The target was a carboxypeptidase regulatory-like domain-containing protein from Burkholderiales, possibly a single domain of it.

Target sequence: MKLSAVVQLIDGFSQAPAVGFQPRFLLNQKPFMPLAKPQAFYAFSDLDDGDYRLTALAPQFFAQEVAFRVPLRLPLAAAIVPCYLAPSPLYPYPPGTTLIRGQVLQAGTRLPLAGVSVSASYPNWQEKPKSAATLSSDYGKYDGRYALALGGKLAPDTQVVLSFSKAGYASVEKQLLLQPATTQFVDIEMR

The starting minibinder, 92 residues long: GIAQDFVVEQALKKATEKVSAKEMYNGVKKLRDDYGYDKETADIFLDVLKKQAKKTDKKISIKKMGKILISIFPKHKKFVLDLVLFQLLMQD

The two are predicted to dock like this:
Amino acid sequence: MKLSAVVQLIDGFSQAPAVGFQPRFLLNQKPFMPLAKPQAFYAFSDLDDGDYRLTALAPQFFAQEVAFRVPLRLPLAAAIVPCYLAPSPLYPYPPGTTLIRGQVLQAGTRLPLAGVSVSASYPNWQEKPKSAATLSSDYGKYDGRYALALGGKLAPDTQVVLSFSKAGYASVEKQLLLQPATTQFVDIEMR
Amino acid sequence: GIAQDFVVEQALKKATEKVSAKEMYNGVKKLRDDYGYDKETADIFLDVLKKQAKKTDKKISIKKMGKILISIFPKHKKFVLDLVLFQLLMQD
């Protein structure tokens, strides 16, 4: 048995190994099960030489694709392929996270609108500019929903500029006053 | 780069797996023979690990073994990190 590739799933919120769930994988668009190791390492053995595309799937994150080539190149530590997973609306944010949640709808039809870029611009507690971004989801009953975490330490009454954009739609901008460690709900329509 | 060093250090920090000197010896031999690691460097480690494997079958944590090997061979820290990572990835 010869090691062909090593992938580590990294939680895009915590920046730590993405543990606590059972991911699924597609290797070159086909279901594949690598050997799971501690700290969200996944070992791929005895693959033919060539190029591969790996898709990591879990409800808590948006689907993510990474590429790798076999045989891996030494040194081994430099050959680890990081797979950064972006939190979906189903991500279990810890208590105390400052969140904006909501649903994006298509104007007129009021059907859920997935794939909308949702971004926030805001000052931290030291008045330094910060940003955060996510997407509205297409996952089942969460279709059109988003969850946006604002990182860093925030002062009371933080002014946030919240922006929604998608190709073919007019952009939407909202201004909010946000309290740290709370969840605020903002639903919008796009035309 | 820095992200890969962080990944390796996080794996080592949380590793609870245990290894014997014989298992580490076998790992070094595989890295040399099957993965093309430098023979001169590998042979230095093989000599020390062979002697230790003759003295004991005791298993210690991969983290502790790595620290001991870095202490003995500070100029070869990168090789030790790869060896420790290899042991973590190839154990069942």

The target's site combined a largely nonpolar stretch from Leu74 to Ile80, strand residues including Val6, Lys37 and Phe41, and the N-terminal loop around Leu3. All structures were modeled, and every verdict on binding is a prediction drawn from them rather than a measurement. Each trial mutated the parent, meaning the best binder so far.

## Trial 1: Asp82Ser

Asp82, in binder helix 5, lay against target Pro75 and Leu76 and hydrogen-bonded to the backbone of Leu76 and Ala77. Carrying Asp82Ser, the binder was predicted to attach far less firmly, and the mutation was dropped. No reliable pose emerged. Serine probably lacked the reach and charge to replace the carboxylate.

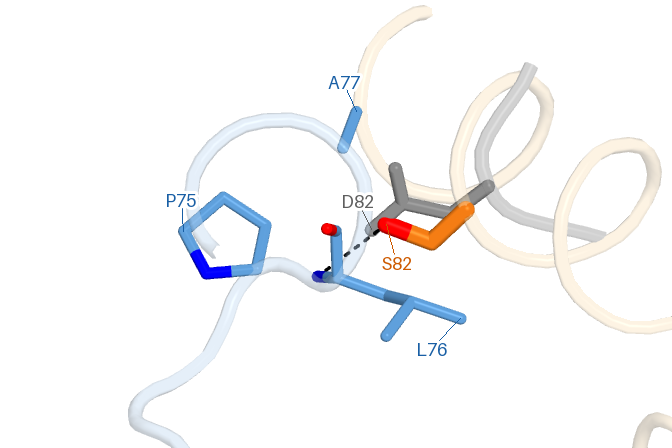
Asp82Ser, with the old side chain gray, the new one orange, and target Pro75, Leu76 and Ala77 blue. The close-ups each come from a single predicted structure, whose polar contacts are dashed; the discussion ignores those that don't recur across predictions.

## Trial 2: Lys30Met

Lys30, in binder helix 2, only grazed target Met1. The prediction for Lys30Met was looser binding, so the parent stayed. Methionine grazed the same residue, leaving the loss unexplained by contacts.

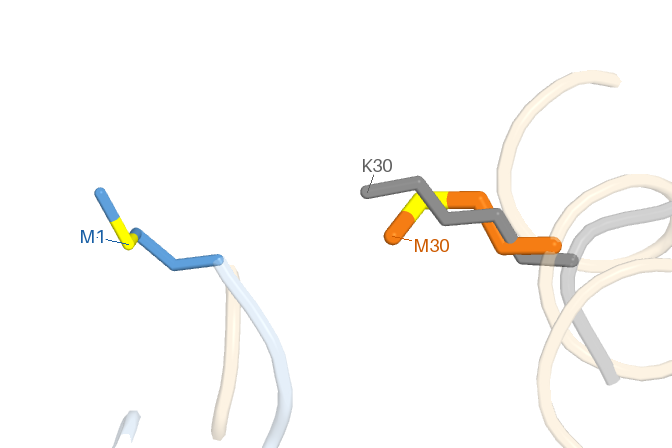
Lys30Met beside target Met1.

## Trial 3: Leu85Tyr

Leu85, in binder helix 5, nestled against target Leu76, Ala77 and Ile80. With Leu85Tyr, the design was expected to be a much weaker binder than the parent and was discarded. It could not be placed with confidence; a large, polar-tipped ring may not have fitted this nonpolar patch.

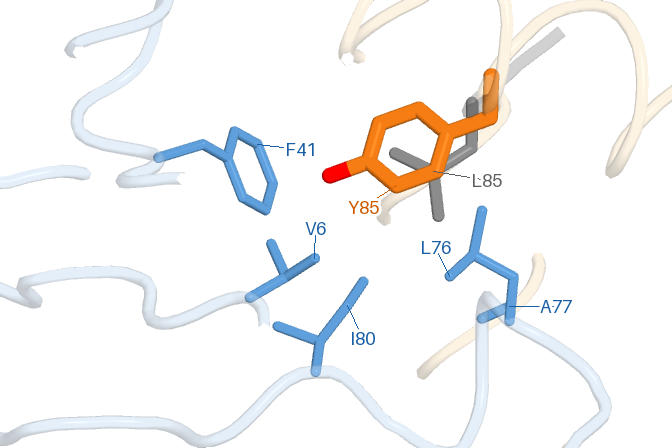
Leu85Tyr among target Phe41, Leu76, Ala77 and Ile80.

## Trial 4: Tyr37Trp

Tyr37, in a binder loop, touched target Leu74 and hydrogen-bonded to the Leu76 backbone. The modeled complex suggested that Tyr37Trp left binding about unchanged, and the parent was retained. Tryptophan kept the packing without the hydrogen bond, while binder Leu89 gained contact with target Leu76, perhaps compensating.

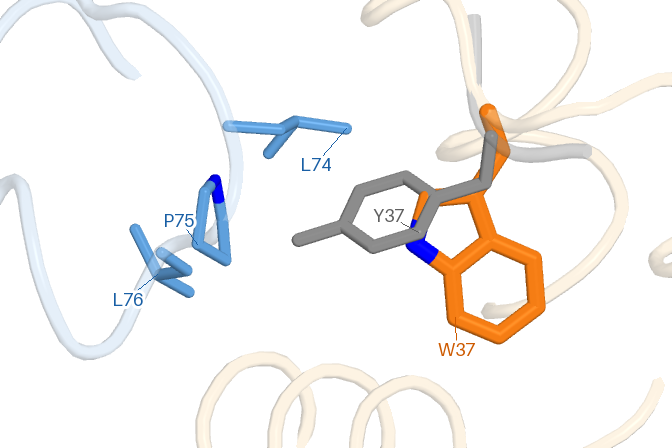
Tyr37Trp near target Leu74, Pro75 and Leu76.

## Trial 5: Met90Ile

Met90, in binder helix 5, rested on target Leu3. Carrying Met90Ile, the binder was predicted to hold less firmly and was set aside. Isoleucine merely brushed target Lys37, although binder Glu17 and Leu88 picked up target Pro38. The shorter, branched side chain probably could not reach methionine's former partner.

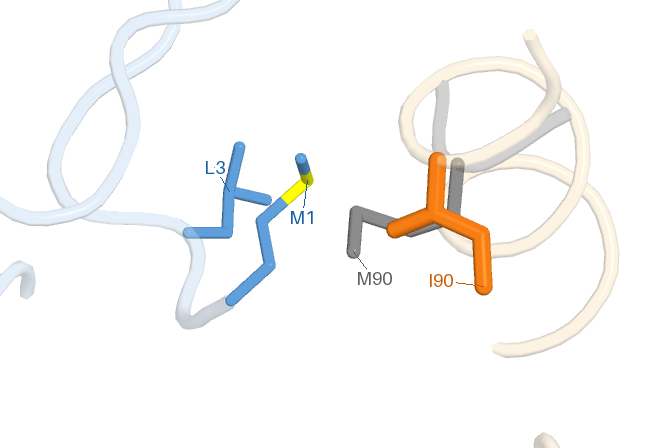
Met90Ile with target Met1 and Leu3.

## Trial 6: Leu89Tyr

Leu89, in binder helix 5, packed against target Val6 and Phe41, and its backbone hydrogen-bonded to target Lys37. Leu89Tyr was computed to bind far more loosely than the parent and was dropped. No dependable pose remained, possibly because tyrosine pushed a hydroxyl into nonpolar surroundings.

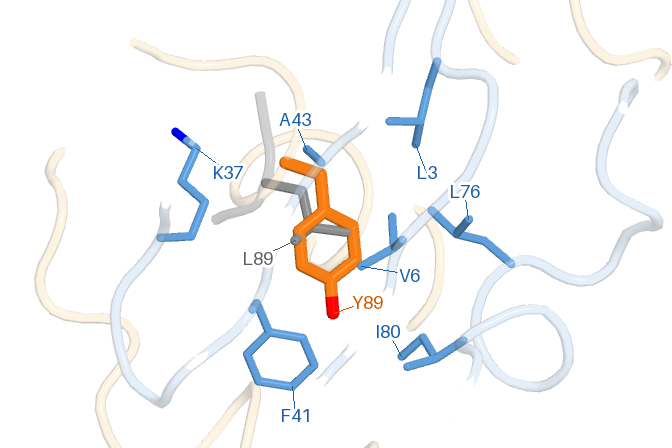
Leu89Tyr among target Val6, Lys37, Phe41 and Leu76.

## Trial 7: Gln4Trp

Gln4, in binder helix 1, touched target Ala77 and Ala78 and hydrogen-bonded to the backbone of Ala78 and Ile80. With Gln4Trp, the design was predicted to be a weaker binder, so the parent stood. Tryptophan retained only the Ala78 packing, suggesting that its bulk could not replace the amide's hydrogen bonds.

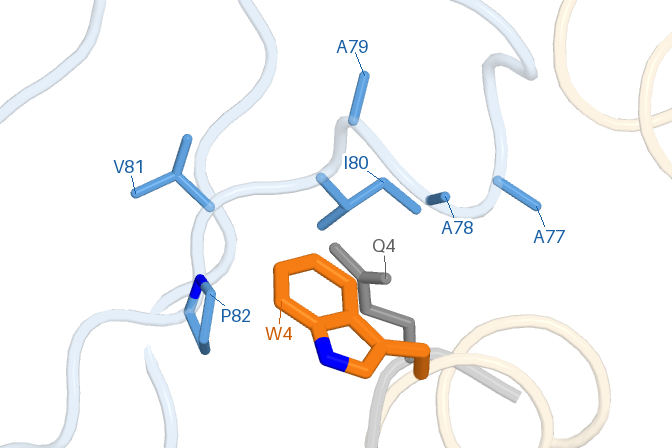
Gln4Trp beside target Ala77, Ala78 and Ile80.

## Trial 8: Leu85Ser

Leu85Ser put a small polar residue where the binder's leucine had met target Leu76, Ala77 and Ile80. Modeling suggested that it greatly loosened binding, and it was not kept. The pose was uncertain, but serine presumably left the nonpolar patch uncovered.

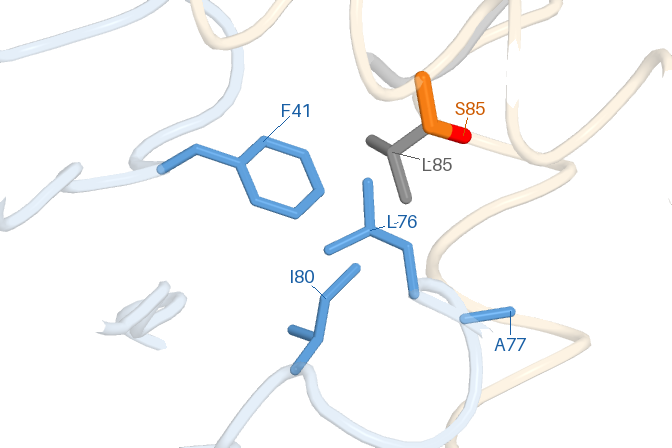
Leu85Ser facing target Phe41, Leu76, Ala77 and Ile80.

## Trial 9: Tyr35Phe

Tyr35, in binder helix 2, contacted target Lys2, Leu3 and Leu74 and hydrogen-bonded to the Leu3 backbone. Carrying Tyr35Phe, the binder was expected to attach far less firmly, and the parent remained. No trustworthy placement was found. An aromatic ring here may have needed its hydroxyl to anchor it.

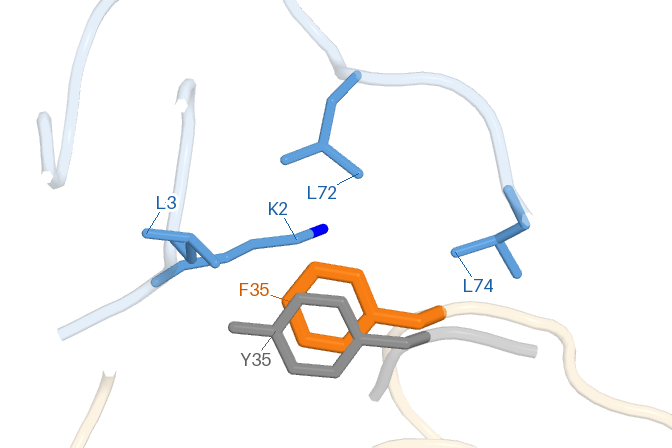
Tyr35Phe near target Lys2, Leu3, Leu72 and Leu74.

## Trial 10: Leu89Arg

Leu89Arg introduced a charge at the binder position facing target Val6 and Phe41. The predicted outcome was much looser binding than the parent's, and the variant was discarded. It had no convincing pose; burying a long, charged side chain there was probably costly.

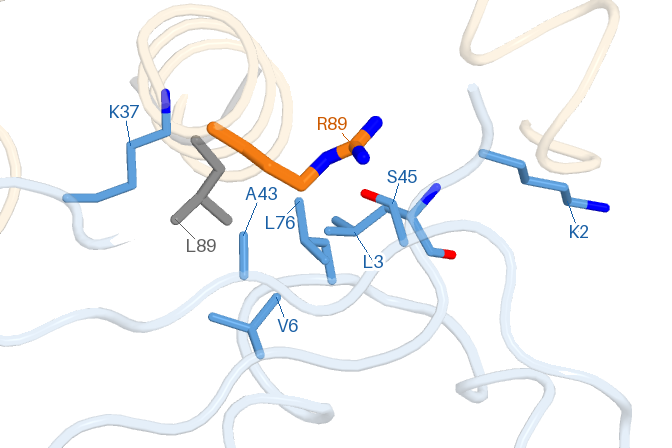
Leu89Arg laid onto the parent's pose, near target Val6, Lys37, Ala43 and Leu76.

## Trial 11: Leu85Phe/Leu89Ala

This pair enlarged binder Leu85, which touched target Leu76, Ala77 and Ile80, and shrank Leu89, which touched target Val6 and Phe41. With both mutations, the design was computed to be a far weaker binder and was dropped. Its placement was unreliable. Crowding at 85, a cavity at 89, or both could have been responsible.

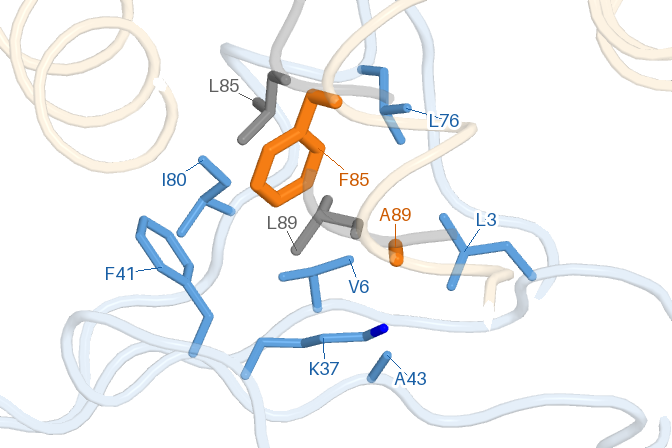
Leu85Phe/Leu89Ala among target Val6, Phe41, Leu76 and Ile80.

## Trial 12: Gln4Leu/Ala11Leu

In binder helix 1, Gln4 hydrogen-bonded to the target backbone at Ala78 and Ile80, while Ala11 touched target Phe41. The modeled complex suggested that Gln4Leu/Ala11Leu loosened binding, so the parent stayed. Leu4 touched only target Ala77, and Leu11 still met Phe41. Lost hydrogen bonds would fit trial 7, but neither mutation was tested alone.

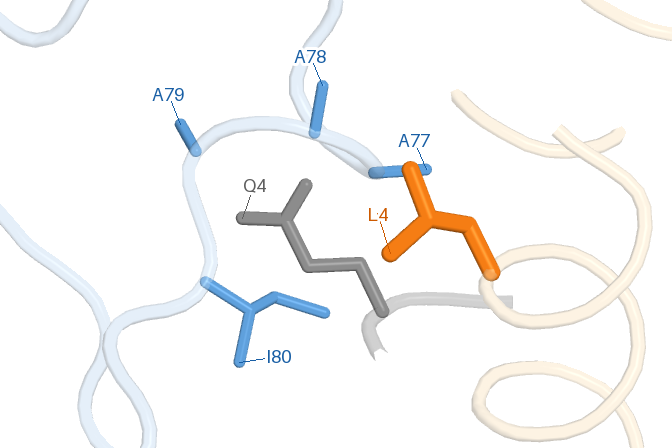
Gln4Leu beside target Ala77, Ala78 and Ile80.

## Trial 13: Val7Leu

Val7, in binder helix 1, sat against target Gln8 and Phe41. Carrying Val7Leu, the binder was predicted to attach more firmly and became the parent. Leucine packed against target Ile10 instead, and binder Leu88 gained target Pro38. The extra reach to a nonpolar partner may have helped.

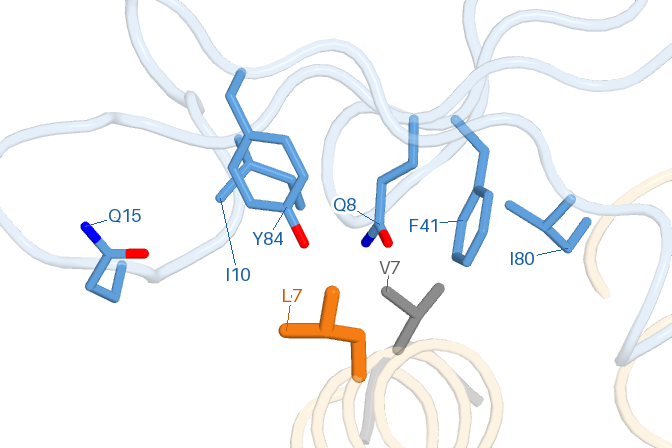
Val7Leu with target Gln8, Ile10 and Phe41.

## Trial 14: Glu17Ile/Tyr35Leu

In the new parent, loop residue Glu17 touched target Pro38, while Tyr35 met target Lys2 and Leu3 and hydrogen-bonded to the latter's backbone. Glu17Ile/Tyr35Leu was computed to bind more tightly, and both mutations were carried forward.

Ile17 made no lasting contact, and Leu35 only skimmed target Leu3, Leu72 and Leu74. Binder Phe86 gained target Leu3, and binder Asp34 traded a backbone hydrogen bond with target Lys2 for packing. Binder Asp82 and Leu88 lost target Pro75 and Pro38, respectively. These shifts did not clearly explain the gain, and neither mutation could be credited alone, but the tyrosine's hydrogen bond was evidently dispensable in this combination.

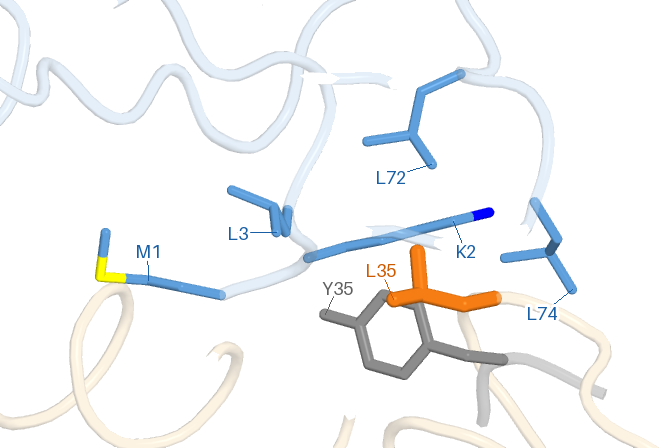
Tyr35Leu near target Lys2, Leu3, Leu72 and Leu74.

## Trial 15: Phe86Arg/Leu89Phe

In binder helix 5, Phe86 touched target Leu3 and Leu76, and Leu89 touched target Val6, Phe41 and Leu76. With Phe86Arg/Leu89Phe, the design was expected to bind about as well as the parent, which was retained.

Arg86 only brushed target Met1 and Leu76, whereas Phe89 kept leucine's partners and added Ile80. Binder Leu7, Leu35 and Leu81 gained target Gln8, Leu72 and Ala77, respectively, while binder Tyr37 lost its hydrogen bond. Added packing at 89 may have offset losses at 86.

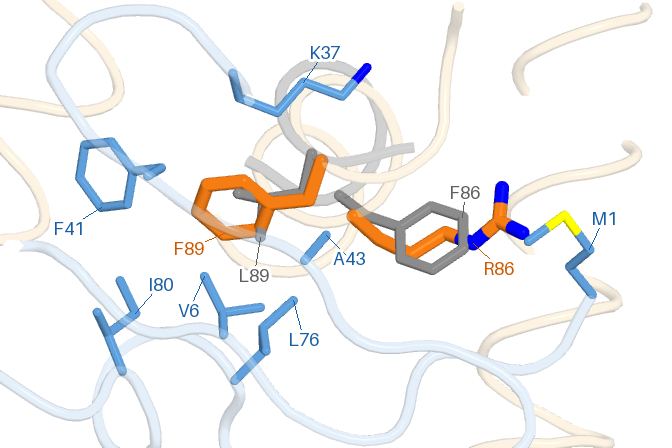
Phe86Arg/Leu89Phe among target Met1, Val6, Phe41, Leu76 and Ile80.

## Trial 16: Leu7Pro

Binder Leu7 rested on target Ile10. The modeled complex suggested that Leu7Pro tightened binding relative to the parent, and it was kept. Proline packed against target Ala77 and Ile80. Binder Gln10 gained target Pro17 and Phe41, binder Lys13 replaced Ala11 against target Gln39, and binder Gln4 lost its hydrogen bond to target Ile80. Proline often disrupts helices, but here its compact ring may have let helix 1 settle differently.

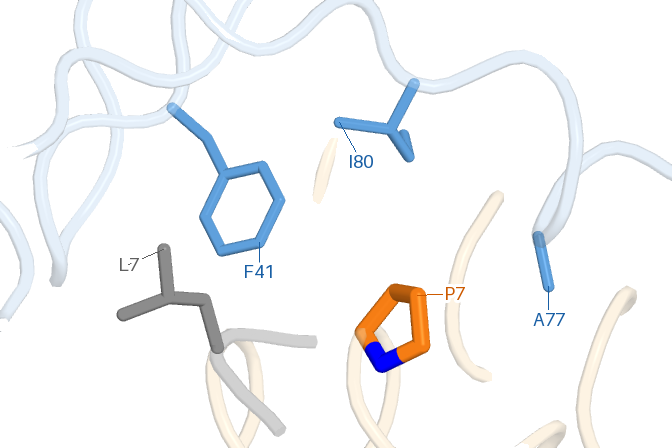
Leu7Pro with the old binder laid onto the new pose, near target Phe41, Ala77 and Ile80.

## The final design and the target's preferences

The best design overall was Val7Pro/Glu17Ile/Tyr35Leu, predicted to bind far better than the start, with a confidently modeled interface.

Final sequence: GIAQDFPVEQALKKATIKVSAKEMYNGVKKLRDDLGYDKETADIFLDVLKKQAKKTDKKISIKKMGKILISIFPKHKKFVLDLVLFQLLMQD

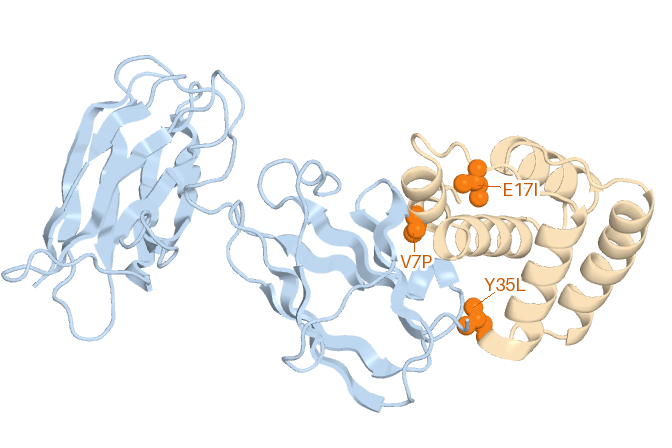
The final complex, with the target pale blue, the binder pale orange, and side chains differing from the start as orange spheres.

The predictions favored a nonpolar face on binder helix 5: Leu85 against target Leu76 and Ala77, Leu89 against Val6 and Phe41, and Phe86 and Met90 against Leu3. Beside these, they favored binder Asp82, hydrogen-bonded to the target's Ala77 backbone. Serine at 82, serine or tyrosine at 85, and tyrosine or arginine at 89 were strongly disfavored, as was Leu85Phe/Leu89Ala. Phe86Arg/Leu89Phe was tolerated, while Met90Ile cost predicted affinity.

Elsewhere on the binder, the models accepted tyrosine or tryptophan at 37 and preferred lysine to methionine at 30 and glutamine to tryptophan at 4, although Gln4 was not among the final contacts. The predicted gains came outside helix 5, from a compact nonpolar proline at 7 and from leucine at 35 paired with isoleucine at 17. Phenylalanine at 35, tested alone, was strongly disfavored.